Interviewer: The target is an HxlR family transcriptional regulator from Alphaproteobacteria.

Target sequence: MPDLSDQPCLIARSLALVGDAWSMLILRDAHAGLTRFDEFRKSLGIAPTILTRRLSALTDEGLLEKRRYSERPPRDEYVLTEAGRDFLPVLFSIGAWGRKHRNKNGVTRFFDAETGTEIDPVTIDRTTGAPIGTRPIRIAAPE

Starting binder: GLKEIIEEYLEFAKEAESVEEAKELASDLVEELMKYLAAIAGEDEEEEVLIDQLADQAYDNADKVEEEGNADSLIDFLQDVVDSL

A model of the two together, with the target as the first chain:
């Protein structure tokens, strides 16, 4: 595999960190409020060895922060950082794509917890308000 | 090392005051074992196999703690491991 972290493309650089399915699913679960090792393990069915490596990588790269909350026994929580919290719209964009192109049977649905309204995400250009993909795009070389 | 980790969790298990606390200790132990395993990765294949086996057994004993309503199986398991190391 080429080293994605050295690419001028920010998508490629991001995939060096989050381009693994387990890392993405851990971030999904962290946004759902899970913080403890065993919570992630039970939710994902992930092997403990794989989980440890992924939690360590997400922590080292600054998407999670390990917080000790018990000394006897030692216990840690893995809490989203600002960078980790900023990943939520990315997860929802993946979900929106999957709903359109990979939805064959019942799928998980997401609702605003206060209003009960189903979330129907769309990615827009902040400057124009236009949904991404509806206006022509030009790609420029790095400066 | 490994023996010291198991000894520590044996003491926690003996001090546990509820079934819920004892169950949580098994999960806590697995996480600690996995951190230890990551730290020694590639240095001792026999110890890596043992650690994987201990993690599986810790989860099995957490199930027994819940079924039996006490920590005795977890304590016996941890004591046996300490005695074998």
């Amino acid at each position: 595999m080429p080293d994605l972290s050295d690419q001028p493309c920010l998508i490629a650089r991001s995939l060096a960190l989050v381009g693994d399915a387990w890392s993405m699913l851990i971030l999904r679960d962290a946004h759902a409020g899970l913080t403890r090792f065993d919570e992630f393990r039970k939710s994902l069915g992930i092997a403990p060895t794989i989980l440890t490596r992924r939690l360590s990588a997400l922590t080292d790269e600054g998407l999670l922060e390990k917080r000790r909350y018990s000394e006897r026994p030692p216990r840690d929580e893995y809490v989203l950082t600002e960078a980790g919290r900023d990943f939520l719209p990315v997860l929802f964009s993946i979900g929106a794509w999957g709903r359109k192109h990979r939805n064959k049977n019942g799928v998980t649905r997401f609702f605003d917890a206060e209003t009960g309204t189903e979330i129907d995400p769309v990615t827009i250009d902040r400057t124009t308000g236009a949904p991404i993909g509806t206006r022509p795009i030009r790609i420029a070389a790095p400066e | 090392g490994l023996k010291e980790i198991i000894e520590e969790y044996l003491e926690f298990a003996k001090e546990a005051e509820s079934v819920e606390e004892a169950k949580e200790l098994a999960s806590d132990l697995v996480e600690e074992l996995m951190k230890y395993l990551a730290a020694i990765a590639g240095e001792d294949e026999e110890e890596e196999v043992l650690i994987d086996q201990l993690a599986d057994q810790a989860y099995d004993n957490a199930d027994k703690v819940e079924e039996e309503g006490n920590a005795d199986s977890l304590i016996d398991f941890l004591q046996d491991v300490v005695d074998s190391l």

Every structure and binding effect here is a computer prediction, not a measurement.

The first trial changes the binder by Glu15Asn+Leu37Glu. What happens?

Designer: It scores about level with the starting design, which remains the incumbent, our best so far. On the binder's first helix, Asn15 gives up Glu15's salt bridge to target Arg72. On its second helix, position 37 only grazes target Thr49 with either side chain. The bridge seems dispensable, though the two swaps could offset each other.

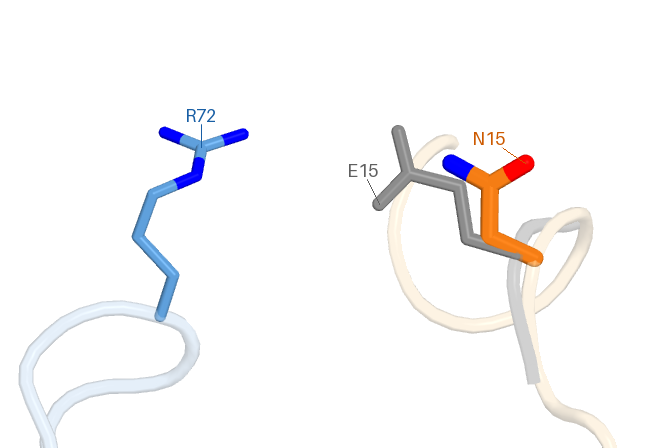
Glu15Asn beside target Arg72, with the old side chain in gray, the new one in orange and the target in blue. The close-ups each come from a single predicted structure, whose polar contacts are dashed; a bond that most other predictions lack is treated as absent in the text.

Interviewer: What about Met34Thr, on the second helix?

Designer: That is a predicted gain, and it becomes the incumbent. Threonine keeps methionine's packing against target Pro48, Thr49 and Thr52, and adds a hydrogen bond to Thr52. A short side chain with a hydroxyl probably suits a patch that offers hydroxyls of its own.

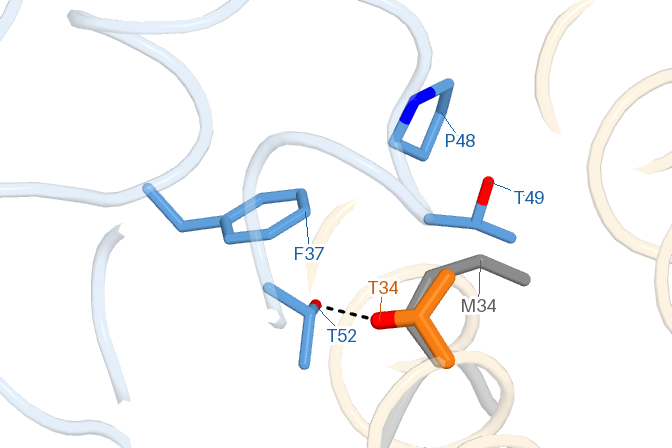
Met34Thr with target Phe37, Pro48, Thr49 and Thr52.

Interviewer: How does Lys35Trp+Asp52Glu fare?

Designer: It is predicted to improve binding, so both swaps carry forward. Binder Lys35 forms a salt bridge with target Asp76, but sits near the target's positive Lys66 and Arg68. Tryptophan removes that likely repulsion, lies against target Thr52, Ser56, Lys66 and Tyr78, and hydrogen-bonds to Tyr78. On the binder's third helix, the longer Glu52 rests on target Thr49, which aspartate hardly reaches. Binder Ser27 loses a hydrogen bond to target Asp38. This trial cannot divide the credit between the swaps.

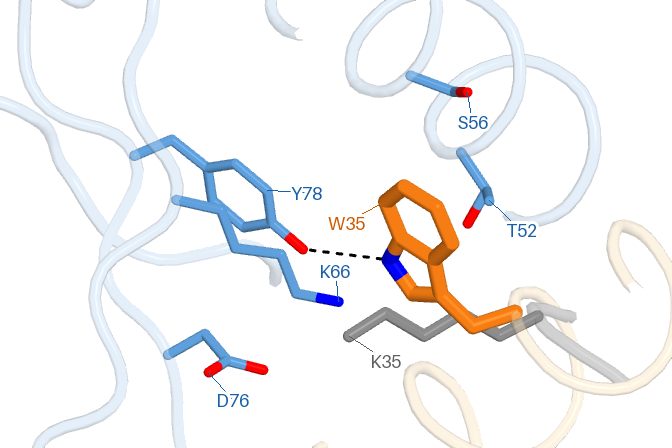
Lys35Trp among target Thr52, Ser56, Lys66, Asp76 and Tyr78.

Interviewer: And Phe12Tyr+Thr34Gln?

Designer: The pair scores far below the incumbent and is dropped. Either ring at binder position 12 lies against target Arg72, Pro73 and Pro74. Binder Gln34 trades the hydrogen bond to target Thr52 for bonds to Thr49, including its backbone, and binder Ser27 regains its bond to target Asp38. Added hydrogen bonds evidently guarantee nothing. Glutamine may fit less neatly than threonine, but tyrosine's hydroxyl could also be responsible.

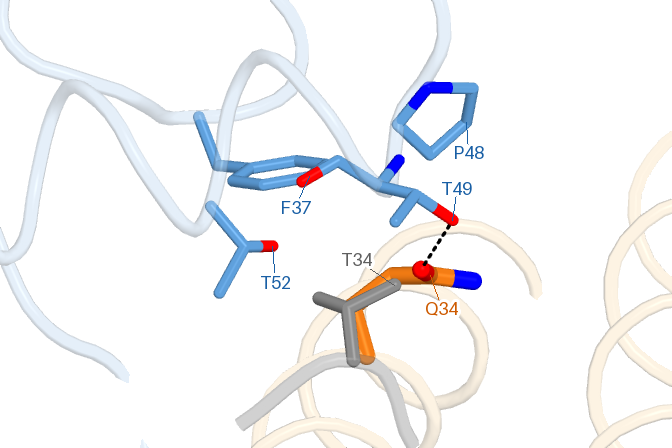
Thr34Gln with target Phe37, Pro48, Thr49 and Thr52.

Interviewer: What does Leu37Pro do?

Designer: It is predicted to impair binding, so leucine stays. Only a glancing contact with target Thr49 disappears, which hardly explains the result. The likelier cause lies within the binder: proline lacks the backbone hydrogen that helical bonding needs, and may distort the second helix, which carries much of the interface.

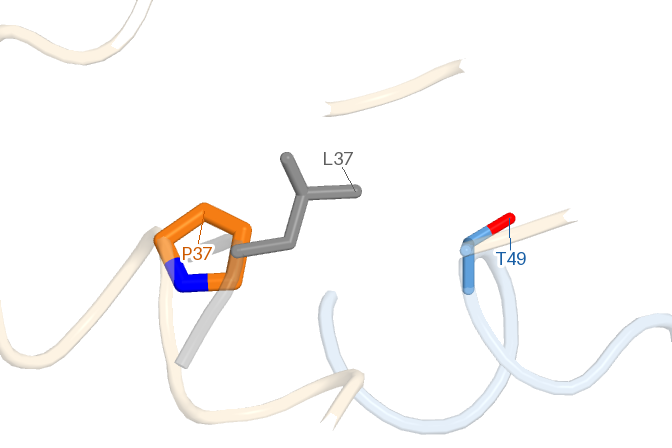
Leu37Pro near target Thr49.

Interviewer: Where does Glu24Gln+Glu48Leu land?

Designer: Predicted binding is essentially unchanged, and neither swap is kept. Binder position 24 exchanges a salt bridge to target Arg75 for a hydrogen bond to target Asp38, while binder Glu21 takes over the pairing with Arg75, perhaps compensating. On the binder's third helix, Leu48 gives up a salt bridge to target Arg53 and finds no lasting partner.

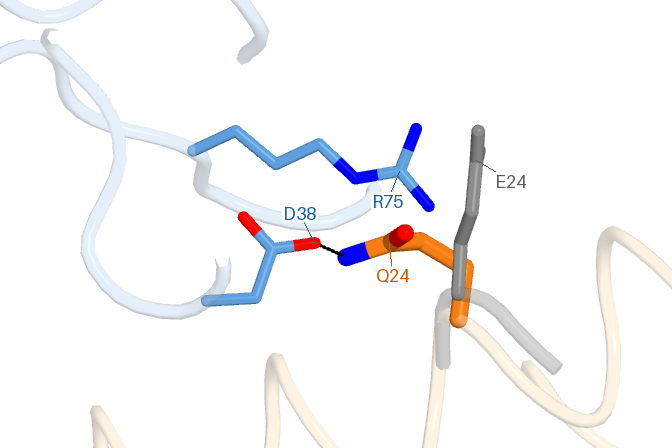
Glu24Gln with target Asp38 and Arg75.

Interviewer: How about Trp35Val+Ile51Ser?

Designer: A predicted loss, so the incumbent stands. Valine only brushes target Thr52, forfeiting tryptophan's broad packing and its hydrogen bond to target Tyr78, although binder Ser27 again bonds to target Asp38. Binder position 51 has no stable contact with the target either way. The missing ring is the natural suspect, but serine might also unsettle the binder's fold.

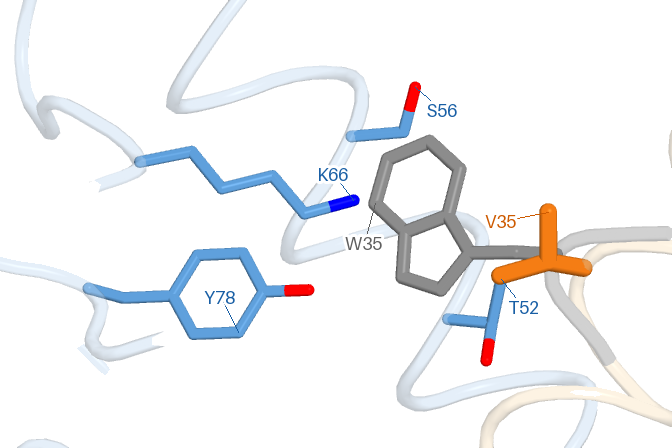
Trp35Val facing target Thr52, Ser56, Lys66 and Tyr78.

Interviewer: What comes of Asp28Leu, on the second helix?

Designer: It scores above the incumbent and takes its place. Aspartate lies against target Arg75 and forms a salt bridge with it. Leucine loses the bridge, but still rests on Arg75 and now reaches target Pro73. Proline's ring and arginine's carbon chain both offer nonpolar surface, and covering them on this loop appears to be worth more than the charge pair.

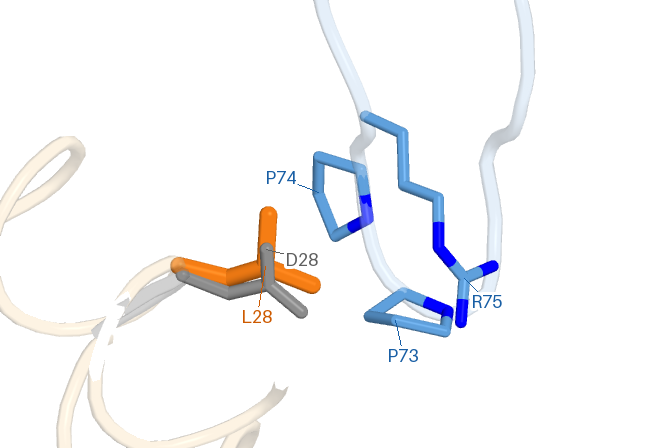
Asp28Leu beside target Pro73, Pro74 and Arg75.

Interviewer: And Glu31Phe, one turn along?

Designer: That brings a large predicted loss and is discarded. Binder Glu31 sits against target Phe37 and hydrogen-bonds to target Tyr78, despite the nearby negative charge of target Asp76. With phenylalanine, the binder cannot be placed reliably, so there are no new contacts to read. The ring cannot make that hydrogen bond and may be too bulky.

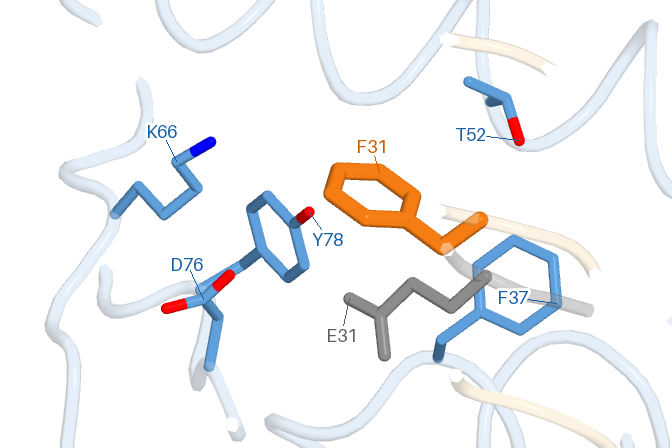
Glu31Phe with target Phe37, Thr52, Lys66, Asp76 and Tyr78.

Interviewer: What is the result for Trp35Glu?

Designer: It scores below the incumbent, so tryptophan stays. Glutamate still hydrogen-bonds to target Tyr78 and gains a salt bridge to target Lys66, but it approaches the like-charged target Asp76 and loses the ring's packing. Binder Tyr59 also slips off target Pro48. This single swap suggests that tryptophan contributes more than its hydrogen bond, probably through its broad, uncharged surface.

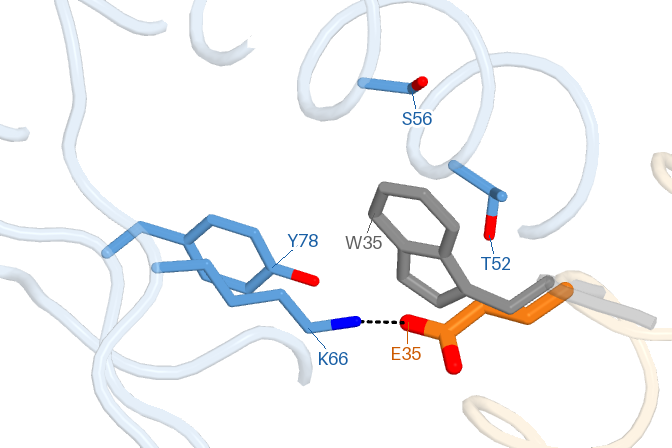
Trp35Glu facing target Thr52, Ser56, Lys66 and Tyr78.

Interviewer: How does Glu24Tyr+Glu31Ile compare?

Designer: It is predicted to impair binding severely, and is set aside. The swaps remove the binder carboxylates that pair with target Arg75 and hydrogen-bond to target Tyr78, and no trustworthy arrangement of the complex emerges. That echoes Glu31Phe, although Tyr24 may share the blame.

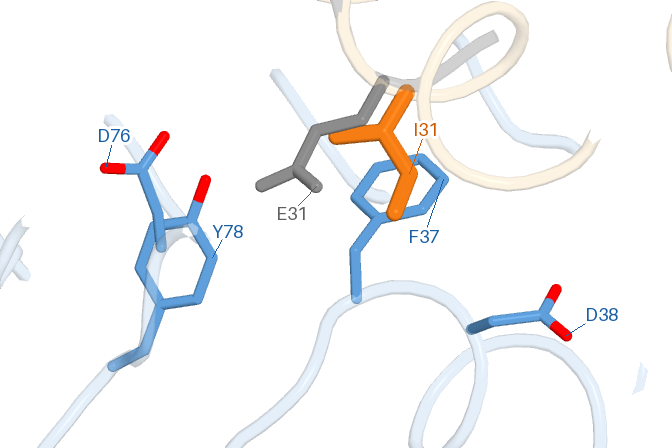
Glu31Ile laid onto the earlier design's pose, with target Phe37, Asp38, Asp76 and Tyr78.

Interviewer: What happens with Ser27Ala?

Designer: It roughly ties with the incumbent, which keeps its serine. Both small side chains sit against target Asp38 from the binder's second helix, and with alanine present, binder Tyr59 picks up a hydrogen bond to that aspartate. The serine hydroxyl therefore looks optional.

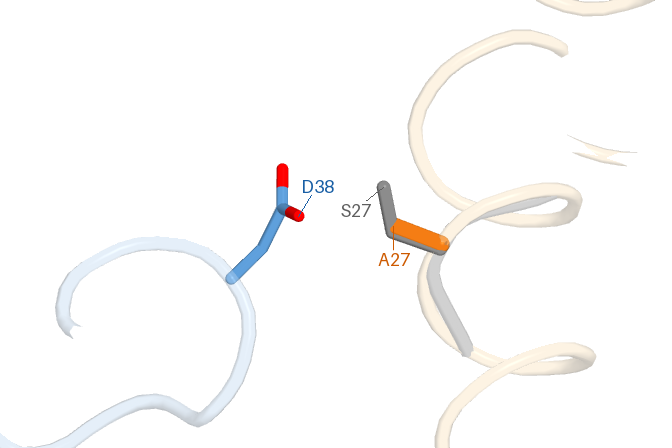
Ser27Ala next to target Asp38.

Interviewer: And the trial of Leu28Asp+Trp35Tyr?

Designer: The predicted loss is large, and the incumbent holds. Binder Asp28 forms salt bridges with target Arg36 and Arg75 but loses contact with Pro73. Binder Tyr35 retains the hydrogen bond to target Tyr78, yet its packing shrinks to target Thr52 alone. Both swaps surrender packing, and the earlier trials suggest that both may contribute.

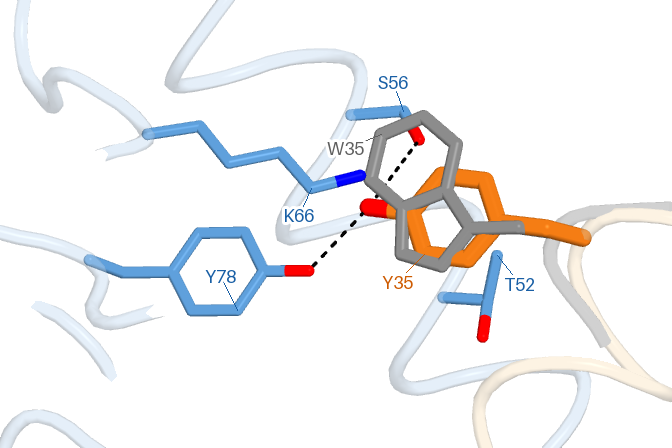
Trp35Tyr with target Thr52, Ser56, Lys66 and Tyr78.

Interviewer: What about Leu25Phe+Glu31Gln?

Designer: It scores far below the incumbent and is not kept. In the incumbent, binder Leu25 rests on target Pro73 and binder Glu31 bonds to target Tyr78, whereas the variant has no dependable docking position. Glutamine is close to glutamate in shape and can still hydrogen-bond, so the charge itself may matter. However, the larger phenylalanine could instead be crowding the target's loop.

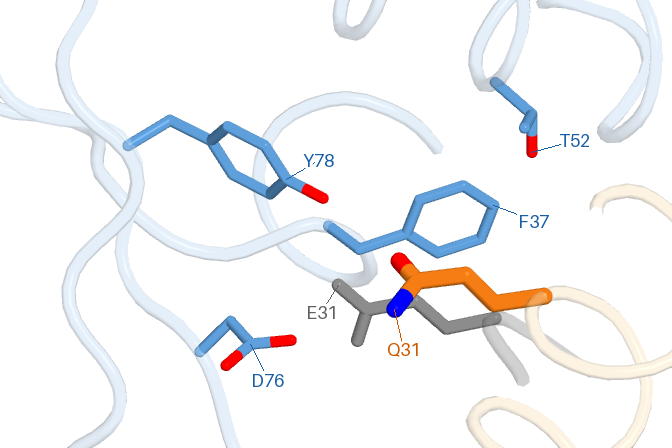
Glu31Gln among target Phe37, Thr52, Asp76 and Tyr78.

Interviewer: How does Tyr9Lys+Leu37Arg turn out?

Designer: It is predicted to impair binding sharply, so both swaps are dropped. Binder Tyr9 and Leu37 only skim target Pro74 and Thr49, respectively, and those contacts do not explain why the variant's placement becomes uncertain. Added positive charge may be unwelcome near this arginine-rich surface, or the original residues may support the binder's fold.

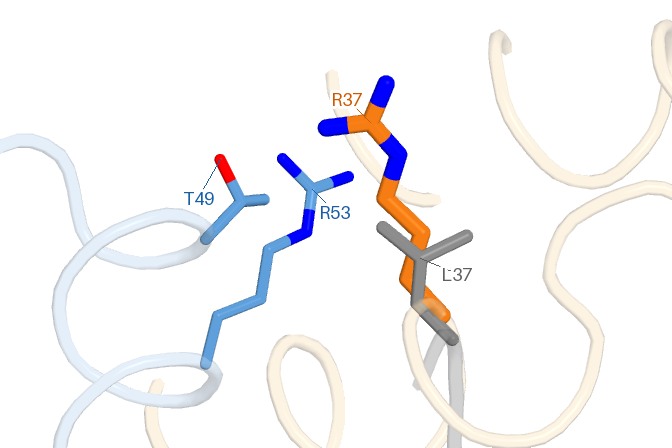
Leu37Arg laid onto the earlier design's pose, near target Thr49 and Arg53.

Interviewer: What does Ser27Tyr do?

Designer: It produces a large predicted loss, leaving the incumbent in place. Serine tucks against target Asp38, while the tyrosine variant yields no convincing bound structure. Since alanine is tolerated here, size is the likely problem: there seems to be no room for a ring.

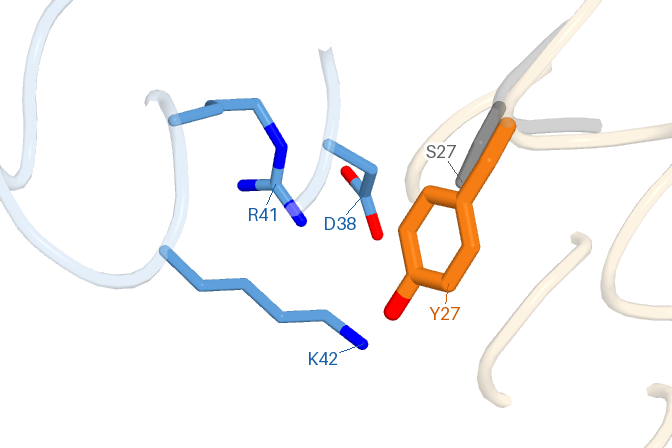
Ser27Tyr laid onto the earlier design's pose, with target Asp38, Arg41 and Lys42.

Interviewer: Which design is best overall?

Designer: The one carrying Asp28Leu+Met34Thr+Lys35Trp+Asp52Glu. It scores far above the start, and its interface is predicted with confidence.

Final sequence: GLKEIIEEYLEFAKEAESVEEAKELASLLVEELTWYLAAIAGEDEEEEVLIEQLADQAYDNADKVEEEGNADSLIDFLQDVVDSL

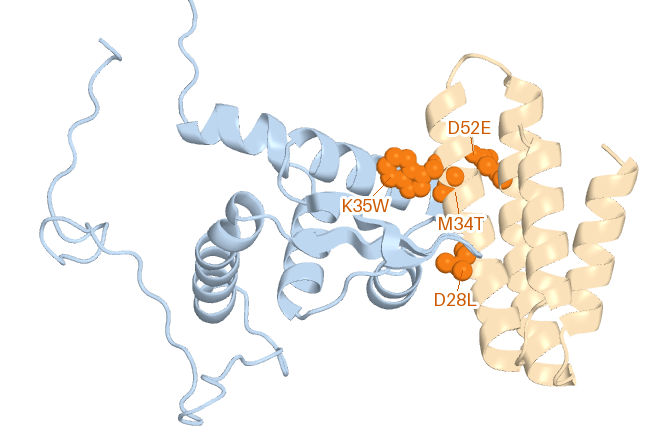
The whole final complex, with the target in pale blue, the binder in pale orange and side chains that differ from the start as orange spheres.

Interviewer: So what does this target want from a binder?

Designer: The predictions favor an interface centered on the binder's second helix. They prefer nonpolar leucine at 28 against target Pro73 and Arg75, and compact threonine at 34, bonding to target Thr52. At 35 they prefer tryptophan, whose broad ring spans target Thr52, Ser56, Lys66 and Tyr78. Position 27 is best kept small beside target Asp38. Glutamate at 31, against target Phe37 and Tyr78, looks worth preserving: every variant replacing it scores far lower, though only phenylalanine is tested alone.

Around that center, binder Phe12 and Leu25 cover the target's loop around Pro73, binder Glu52 meets target Thr49, and binder Tyr59 engages target Arg41 and Pro48. The salt bridges from binder Glu15 and Glu24 appear more negotiable.

The predictions argue against bulk at 27, smaller side chains at 35, proline within the second helix and, more tentatively, added positive charge at 9 and 37. At both 28 and 35, they favor broader packing over a salt bridge.